Interviewer: The target is a Nonomuraea transcriptional regulator with an XRE-family helix-turn-helix domain: MTESLGRYLEAARVQAGHSLRHLARVTGLSFSSLYRILNDEVERPSAANLAALARALDLPVSEVFTRAGITGLADLDTLLRAEYGLSDQAIAEIHAIIDADRQKGEQP

The starting binder is an antibody Fv: VH: QVQLVQSGAEVKKPGASVKVSCKAFGYTFTTSMIHWVRQAPGQGLEWVGWIDANYGFARYAQKFQGRVTMTRDTSISTAYMELSRLRSDDTAVYYCARDYMGGPTPLDSWGQGTMVTVSS VL: DIQMTQSPSSVSASVGDRVTIACQASQYIDDDLNWYQQRPGKAPQLLIYAASNLQSGVPSRFSGSGSGTDFTLTINSLQPEDFATYYCQQDFNVSLTFGGGTKLEIK

Predicted complex (target, then binder):
Amino acid sequence: MTESLGRYLEAARVQAGHSLRHLARVTGLSFSSLYRILNDEVERPSAANLAALARALDLPVSEVFTRAGITGLADLDTLLRAEYGLSDQAIAEIHAIIDADRQKGEQP
Amino acid sequence: QVQLVQSGAEVKKPGASVKVSCKAFGYTFTTSMIHWVRQAPGQGLEWVGWIDANYGFARYAQKFQGRVTMTRDTSISTAYMELSRLRSDDTAVYYCARDYMGGPTPLDSWGQGTMVTVSS
Amino acid sequence: DIQMTQSPSSVSASVGDRVTIACQASQYIDDDLNWYQQRPGKAPQLLIYAASNLQSGVPSRFSGSGSGTDFTLTINSLQPEDFATYYCQQDFNVSLTFGGGTKLEIK
Repeated sequence: MTESLGRYLEAARVQAGHSLRHLARVTGLSFSSLYRILNDEVERPSAANLAALARALDLPVSEVFTRAGITGLADLDTLLRAEYGLSDQAIAEIHAIIDADRQKGEQP
Repeated sequence: QVQLVQSGAEVKKPGASVKVSCKAFGYTFTTSMIHWVRQAPGQGLEWVGWIDANYGFARYAQKFQGRVTMTRDTSISTAYMELSRLRSDDTAVYYCARDYMGGPTPLDSWGQGTMVTVSS
Repeated sequence: DIQMTQSPSSVSASVGDRVTIACQASQYIDDDLNWYQQRPGKAPQLLIYAASNLQSGVPSRFSGSGSGTDFTLTINSLQPEDFATYYCQQDFNVSLTFGGGTKLEIK
């Protein structure tokens, strides 16, 4: 079975030798928010917070998002910025391509 | 000057509850976590739990789950620890201690302690 | 939970002596180890944080060393005010744990 998000992140933290205090400082998360995420007490952690954690722990952002169940279009933008450094203009062009393709699929 | 001032000593019977207060001075209360640590007579230090003063989230040592509740009132910069179903082995001095969030500093300021005596 | 083992549990020493206190963690905790001094009837006071950093106002005769699992507190040239109980404590995880304490008594 796939590890939970919290267990995955916590194992990475321990392997990296980072204290929770250090991890909170470098991610900008409050200590209690970090604790709750690592203990699977947050139902929908924000994509921004998860991207920060993935980068601080040297984990693939896509793998962290998958374990968190993040699949929406707004979360795609966060992934594209965090993993690939895309500009706002590039992201807007991707949205236009997606919209155009969806409209083609709706035609009789 | 950072200062934590606790409520006075309590004498309780087994089965009762006690609520200890910890009022913070000299810093912005919501920038910290407040830990509670107890010490039975002649014994070492034992961590009870912490509360985030800003958000009010609390976590407890497993030993105290179900018997302890930590709360705070940000309007008067005060943290509380309530321990229920008291037993004689809960007799201890209970300390609050500040953990300043966002820095490397651990429990850097301690209250004076509150003696809780549980006797029949 | 991370278990913290202190040794010795007590030590007798004279003013001017050098005293070393050991602390061992049950798992790797990097340098996230703090030392506290507690005088009789008083609250604990932070001495050393992150294994080796002296808290403001702590005399230079105190020093800490170690990383990983094995840590030491050293007091050089013991003074009368140093007779107290010393605790190590880890803050690597969310659940804090303390060592059992080392009582330093005057001969």

Where do they meet?

Designer: At a patch of target helices and loops that includes Leu20, Phe31, Ser32 and Tyr35, along with the positively charged Arg13, Arg21 and Arg36. Antibody residues always carry the label heavy or light, and unlabelled residues are the target's. Numbering is sequential along each chain, not by an antibody scheme. All structures here are predicted, and the binding verdicts are computed from them rather than measured.

Interviewer: The first mutant combines heavy Arg59Asn, heavy Asp99Ile and light Phe92Ile. What do the original residues do?

Designer: Heavy Arg59 contacts Tyr35 and pairs with Glu41, heavy Asp99 forms a salt bridge with Arg21, and light Phe92 lies along the stretch from Arg13 to Leu20. The mutant is predicted to diminish binding. It has no reliable pose, and I can't apportion the loss among three replacements.

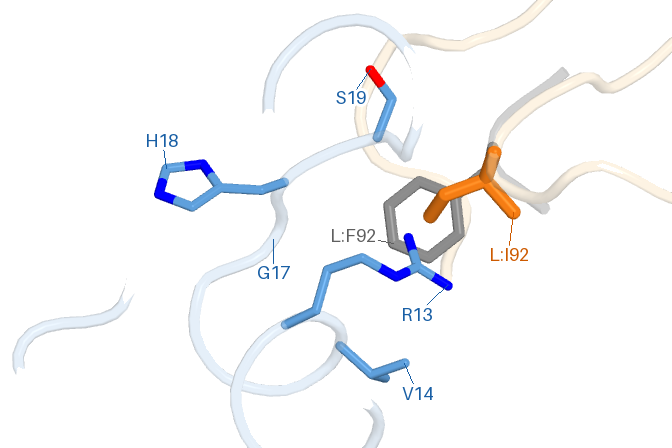
Light Phe92Ile laid onto the earlier pose near target Arg13 and His18, with the old side chain gray, the new one orange and target residues blue. Each close-up shows one of several predicted models, with close polar atoms joined by dashes; a bond that most other predictions lack is treated as absent in the text.

Interviewer: What about heavy Trp50Ser, light Asp91Ala and light Val94Ile?

Designer: Heavy Trp50 rests against Phe31, Ser32 and Tyr35, light Asp91 pairs with Arg21, and light Val94 touches Leu20, Phe31 and Tyr35. By the model, this mutant is less likely to bind than the start. Its placement is uncertain. Losing the broad tryptophan ring may matter, but nothing isolates that.

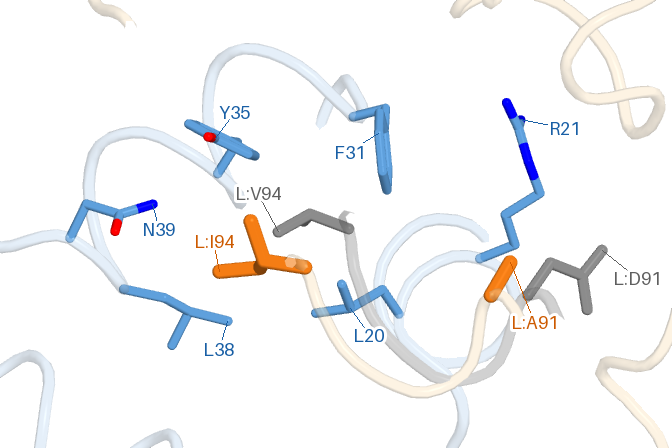
Light Val94Ile and light Asp91Ala, with target Leu20, Arg21, Phe31 and Tyr35.

Interviewer: And light Phe92Tyr alone?

Designer: The phenylalanine covers Val14, Gly17, His18 and Ser19, with backbone hydrogen bonds to Arg13 and Leu20. Tyrosine is predicted to diminish binding relative to the start. No dependable pose emerges, though the added hydroxyl may lack room or a partner.

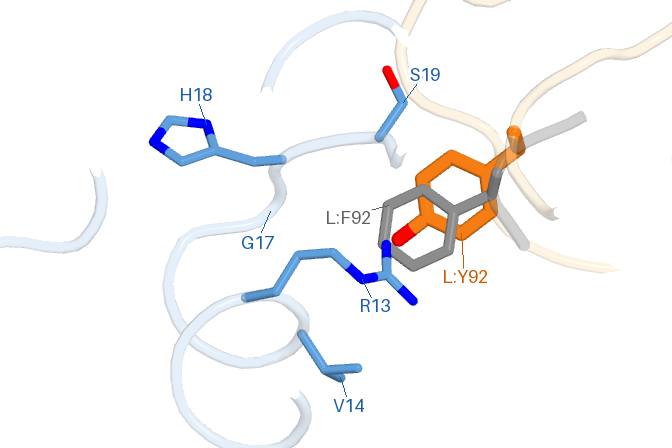
Light Phe92Tyr, with target Val14, Gly17, His18 and Ser19.

Interviewer: How does light Asp32Phe fare?

Designer: The aspartate sits against Ser19. The model makes binding less likely with phenylalanine, so the start remains the best design so far. A bulky ring may suit this polar spot poorly, but the geometry is too uncertain to say.

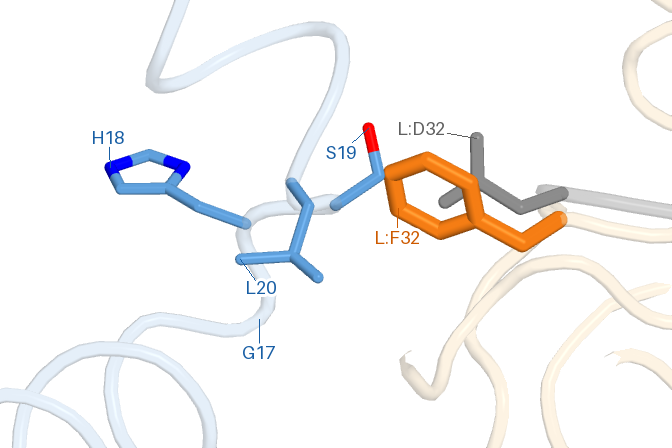
Light Asp32Phe laid onto the earlier pose, beside target Gly17 through Leu20.

Interviewer: What happens with light Val94Ala?

Designer: Valine meets the hydrophobic group of Leu20, Phe31 and Tyr35. Trimming it is predicted to boost binding, and the replacement is carried forward. Alanine gives up Leu20 but keeps both aromatic contacts, while light Tyr28 now reaches Gly17. Perhaps the smaller side chain lets the light-chain loops settle more comfortably.

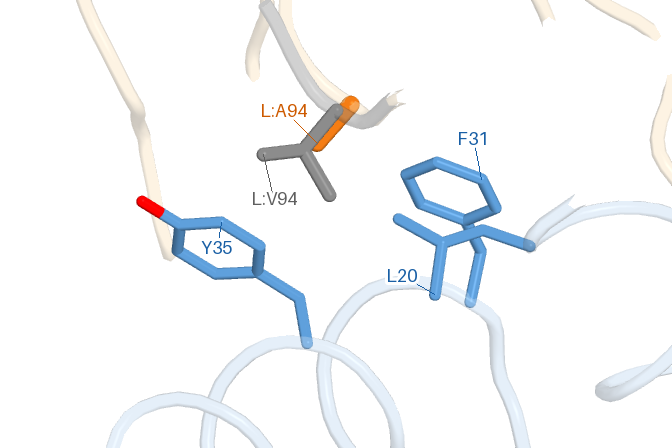
Light Val94Ala, with target Leu20, Phe31 and Tyr35.

Interviewer: On that background, what of heavy Phe57Pro, heavy Pro104Arg and light Phe92Arg?

Designer: Heavy Phe57 leans on Arg36, heavy Pro104 grazes Arg25, and light Phe92 still covers Gly17 through Ser19. This mutant is far less likely to bind, by the model, and has no trustworthy pose. Adding positive charges near an arginine-rich surface could contribute, as could removing two rings.

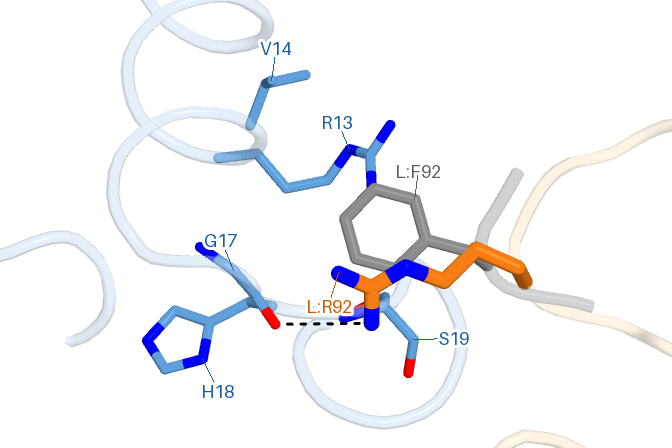
Light Phe92Arg, with target Arg13, Gly17, His18 and Ser19.

Interviewer: Take heavy Met33Tyr, heavy Pro104Tyr and light Ala94Leu together.

Designer: Heavy Met33 touches Phe31, heavy Pro104 skims Arg25, and light Ala94 meets Phe31 and Tyr35. Predicted binding is about unchanged, so none is kept. Heavy Tyr33 adds a hydrogen bond to the Phe31 backbone, heavy Tyr104 rests on Arg25, and light Leu94 trades Tyr35 for Leu20. However, heavy Trp50 and heavy Asp52 lose their packing against Ser32, and heavy Met101 loses Phe31. The gains and losses may cancel.

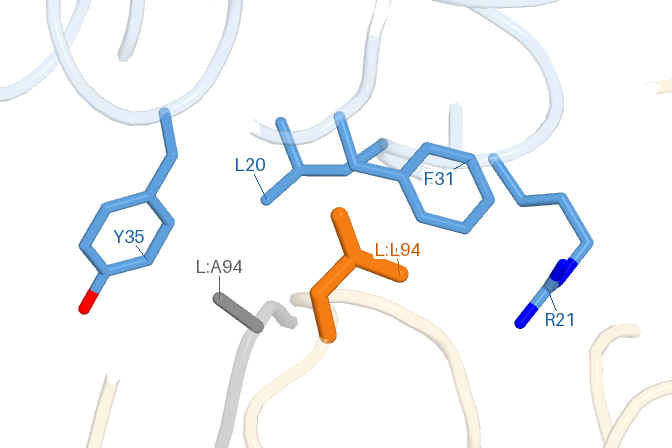
Light Ala94Leu, with target Leu20, Phe31 and Tyr35.

Interviewer: What does light Phe92Asp do?

Designer: It replaces the ring over Gly17, His18 and Ser19, and is predicted to diminish binding sharply. The new contacts can't be placed with confidence. Since tyrosine also fares poorly, this loop seems to prefer a plain nonpolar ring, even with the positive Arg13 nearby.

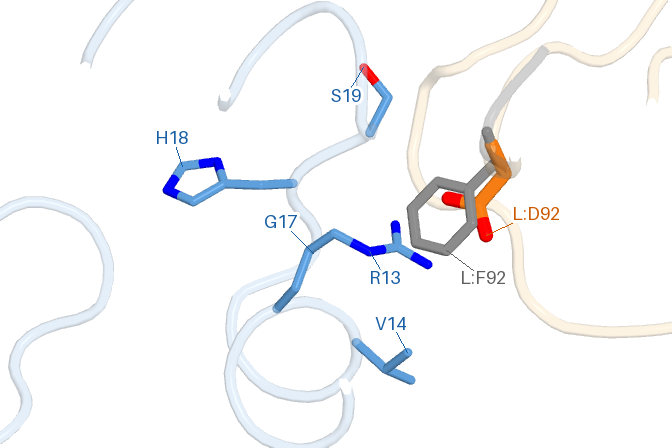
Light Phe92Asp, with target Arg13, Gly17, His18 and Ser19.

Interviewer: And heavy Asp99Asn?

Designer: That aspartate makes a salt bridge with Arg21. By the model, the mutant is less likely to bind than the best design so far. Asparagine is similar in size and still hydrogen-bonds to Arg21, which suggests that the negative charge itself matters.

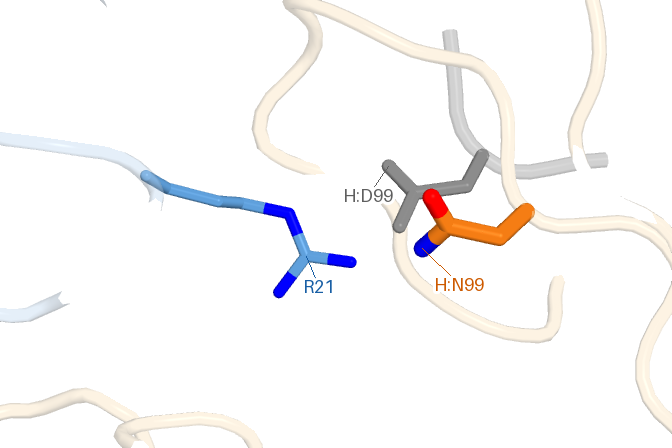
Heavy Asp99Asn, with target Arg21.

Interviewer: How about heavy Phe57Ser?

Designer: The ring lies against Arg36, and exchanging it for serine is predicted to diminish binding. Serine only brushes Ser32 and Arg36, probably because it is too short to offer the arginine a comparable surface.

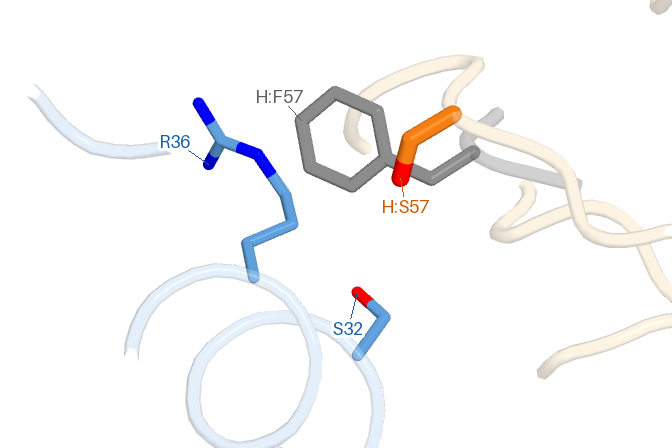
Heavy Phe57Ser, with target Ser32 and Arg36.

Interviewer: Suppose the replacements are heavy Tyr55Asn, heavy Phe57Leu and light Asn93Ser.

Designer: Heavy Tyr55 hardly reaches Ser30 and Ser32, heavy Phe57 contacts Arg36, and light Asn93 hydrogen-bonds to Arg13. Binding becomes far less likely in the model. Losing the ring or that hydrogen bond could be responsible, but without a credible pose or separate mutants the cause stays open.

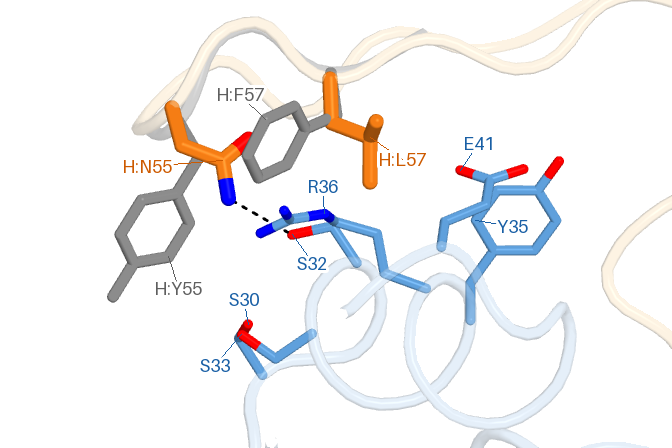
Heavy Phe57Leu and heavy Tyr55Asn, with target Ser30, Ser32 and Arg36.

Interviewer: What comes of heavy Tyr55Asp?

Designer: The tyrosine has only glancing contact with Ser30 and Ser32. Aspartate is predicted to boost binding greatly, and joins light Ala94 in the best design so far. It hydrogen-bonds to Ser32 and forms a salt bridge with Arg36. A short acid apparently complements this polar, positive patch better than a loosely engaged ring.

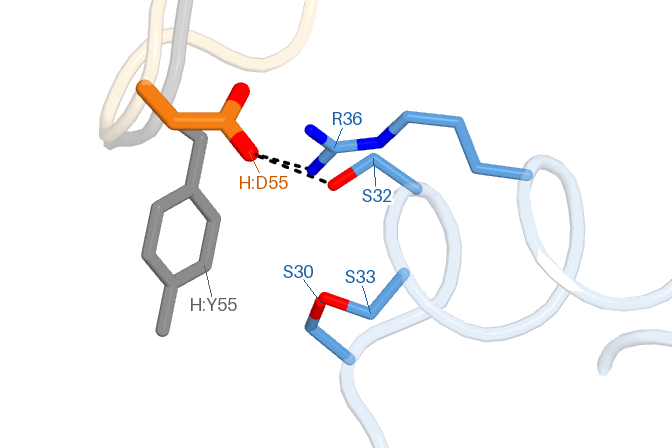
Heavy Tyr55Asp, with target Ser30, Ser32 and Arg36.

Interviewer: From there, heavy Phe57Tyr?

Designer: The phenylalanine now spans Ser32, Tyr35 and Arg36. The model finds the mutant about as likely to bind, so phenylalanine stays. Tyrosine preserves those contacts and adds a hydrogen bond to Glu41, which may only repay the cost of taking both groups out of water.

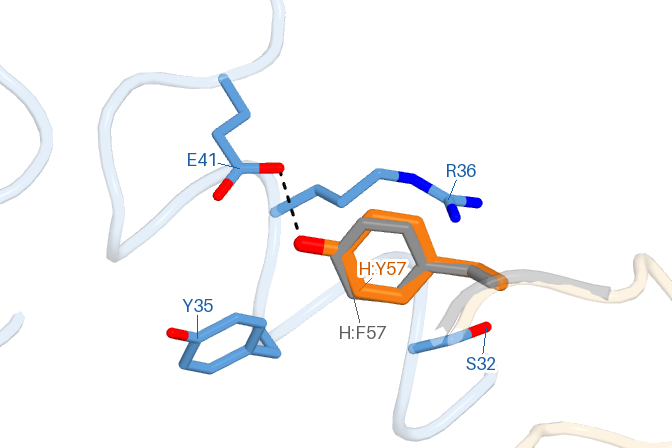
Heavy Phe57Tyr, with target Ser32, Tyr35, Arg36 and Glu41.

Interviewer: What about light Ala94Arg?

Designer: Alanine sits against Phe31 and Tyr35. Arginine is predicted to diminish binding. It gains a salt bridge to Glu10 and a hydrogen bond to Asn39, and touches Leu20 and Tyr35, but loses Phe31. Fitting a long, charged side chain among hydrophobic residues plausibly costs more than the new bonds return.

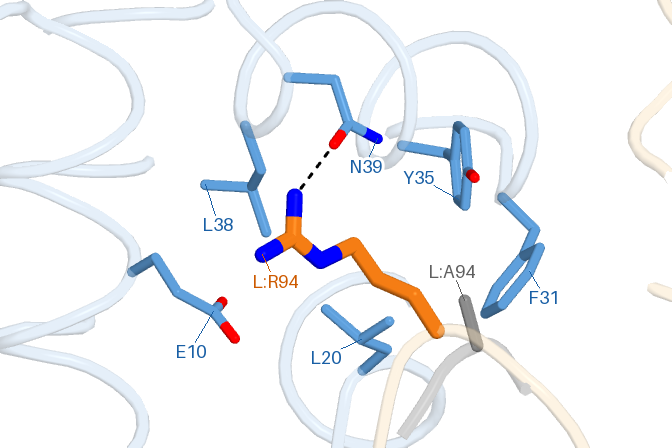
Light Ala94Arg, with target Glu10, Leu20, Phe31, Tyr35 and Asn39.

Interviewer: Consider heavy Arg59Gly, light Asp32Asn and light Asp91Asn.

Designer: Heavy Arg59 rests on Tyr35 and hydrogen-bonds to it, light Asp32 meets Ser19, and light Asp91 pairs with Arg21. The mutant is more likely to bind, by the model, and all three replacements are kept. Each new residue makes only faint contact, but Arg21 gains packing from heavy Met101 and a hydrogen bond from the heavy Gly103 backbone. A closer fit of that heavy-chain loop may outweigh the losses, though no single replacement can take the credit.

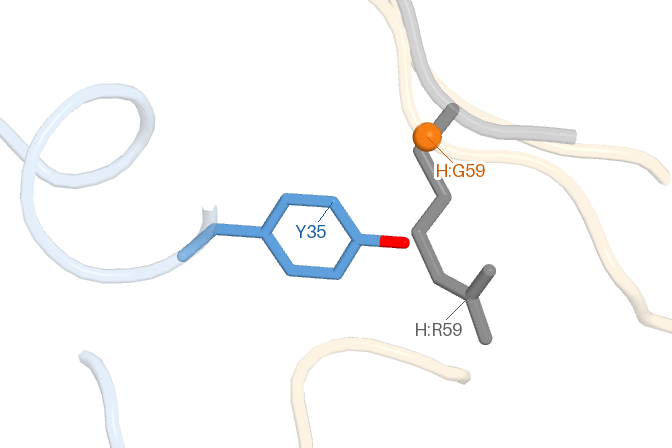
Heavy Arg59Gly, with target Tyr35.

Interviewer: And then light Asn32Ser?

Designer: The asparagine just skims Ser19. Predicted binding holds roughly level, and asparagine is retained. Serine makes equally slight contact, so there seems little to choose between these small polar residues.

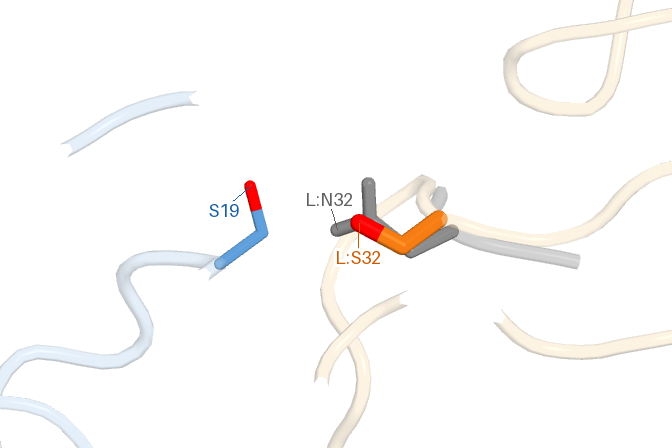
Light Asn32Ser, with target Ser19.

Interviewer: How does heavy Phe57Trp compare?

Designer: Phenylalanine lies across Ser32, Tyr35 and Arg36. With tryptophan, the model rates binding far less likely. Of those contacts only Arg36 survives, while heavy Met101 loses Phe31 and heavy Gly103 loses its bond to Arg21. The larger ring may push the target out of position, disturbing a neighbouring loop's contacts.

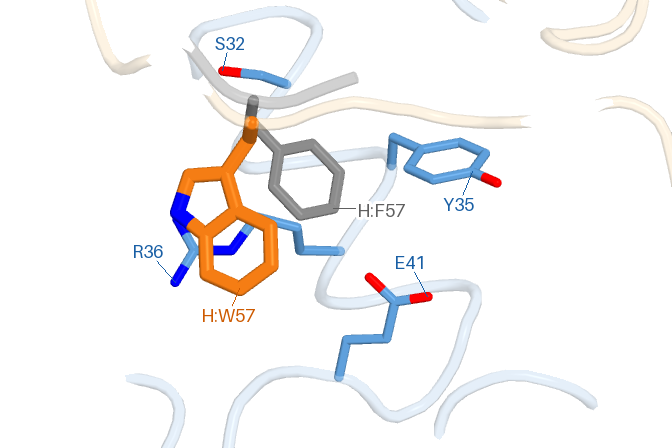
Heavy Phe57Trp, with target Ser32, Tyr35 and Arg36.

Interviewer: What happens with light Asn93Arg?

Designer: The asparagine hydrogen-bonds to Arg13. Its replacement is predicted to diminish binding greatly. Arginine scarcely contacts Arg13 and Leu20, light Tyr28 leaves Gly17, and light Phe92 loses its backbone bond to Leu20. Extra bulk and repulsion from Arg13 could be prying this region apart.

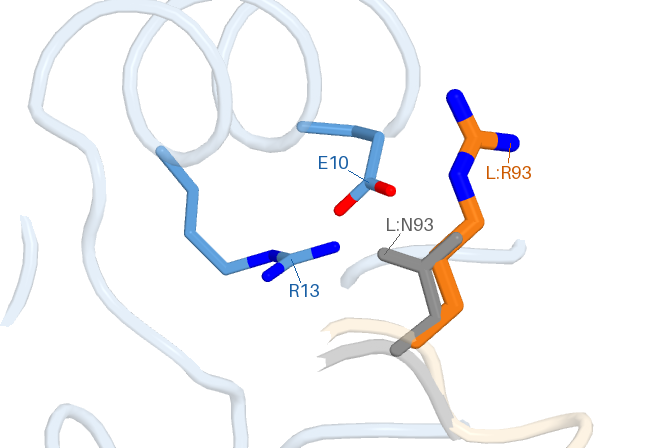
Light Asn93Arg, with target Glu10 and Arg13.

Interviewer: Which design comes out best overall?

Designer: The one carrying heavy Tyr55Asp, heavy Arg59Gly, light Asp32Asn, light Asp91Asn and light Val94Ala. By the model, it is far more likely to bind than the start, and its interface is confidently predicted. Its sequence is: VH: QVQLVQSGAEVKKPGASVKVSCKAFGYTFTTSMIHWVRQAPGQGLEWVGWIDANDGFAGYAQKFQGRVTMTRDTSISTAYMELSRLRSDDTAVYYCARDYMGGPTPLDSWGQGTMVTVSS VL: DIQMTQSPSSVSASVGDRVTIACQASQYIDDNLNWYQQRPGKAPQLLIYAASNLQSGVPSRFSGSGSGTDFTLTINSLQPEDFATYYCQQNFNASLTFGGGTKLEIK

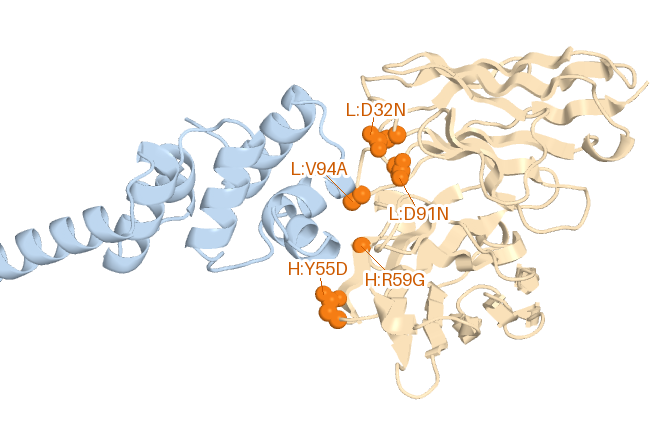
The whole final complex, with the target pale blue, the binder pale orange and side chains that differ from the start as orange spheres.

Interviewer: So what does this target want from a binder?

Designer: The predictions favor well-placed acids: heavy Asp99 opposite Arg21, and heavy Asp55 joining heavy Asp52 at Ser32. Heavy Asp55 keeps that hydrogen bond in the final model, though not its salt bridge to Arg36. Acids aren't needed everywhere, since light 32 and light 91 end up neutral.

They also favor phenylalanine at light 92 over the loop around His18, asparagine at light 93 beside Arg13, and phenylalanine or tyrosine at heavy 57. Around Phe31, heavy Met33, heavy Trp50 and heavy Met101 supply nonpolar packing, and a small alanine suffices at light 94.

They disfavor arginine at light 93 or light 94, tyrosine or aspartate at light 92, phenylalanine at light 32, serine or tryptophan at heavy 57, and loss of the charge at heavy 99. Added contacts alone don't ensure better predicted binding, so each replacement is best judged by how the whole interface responds.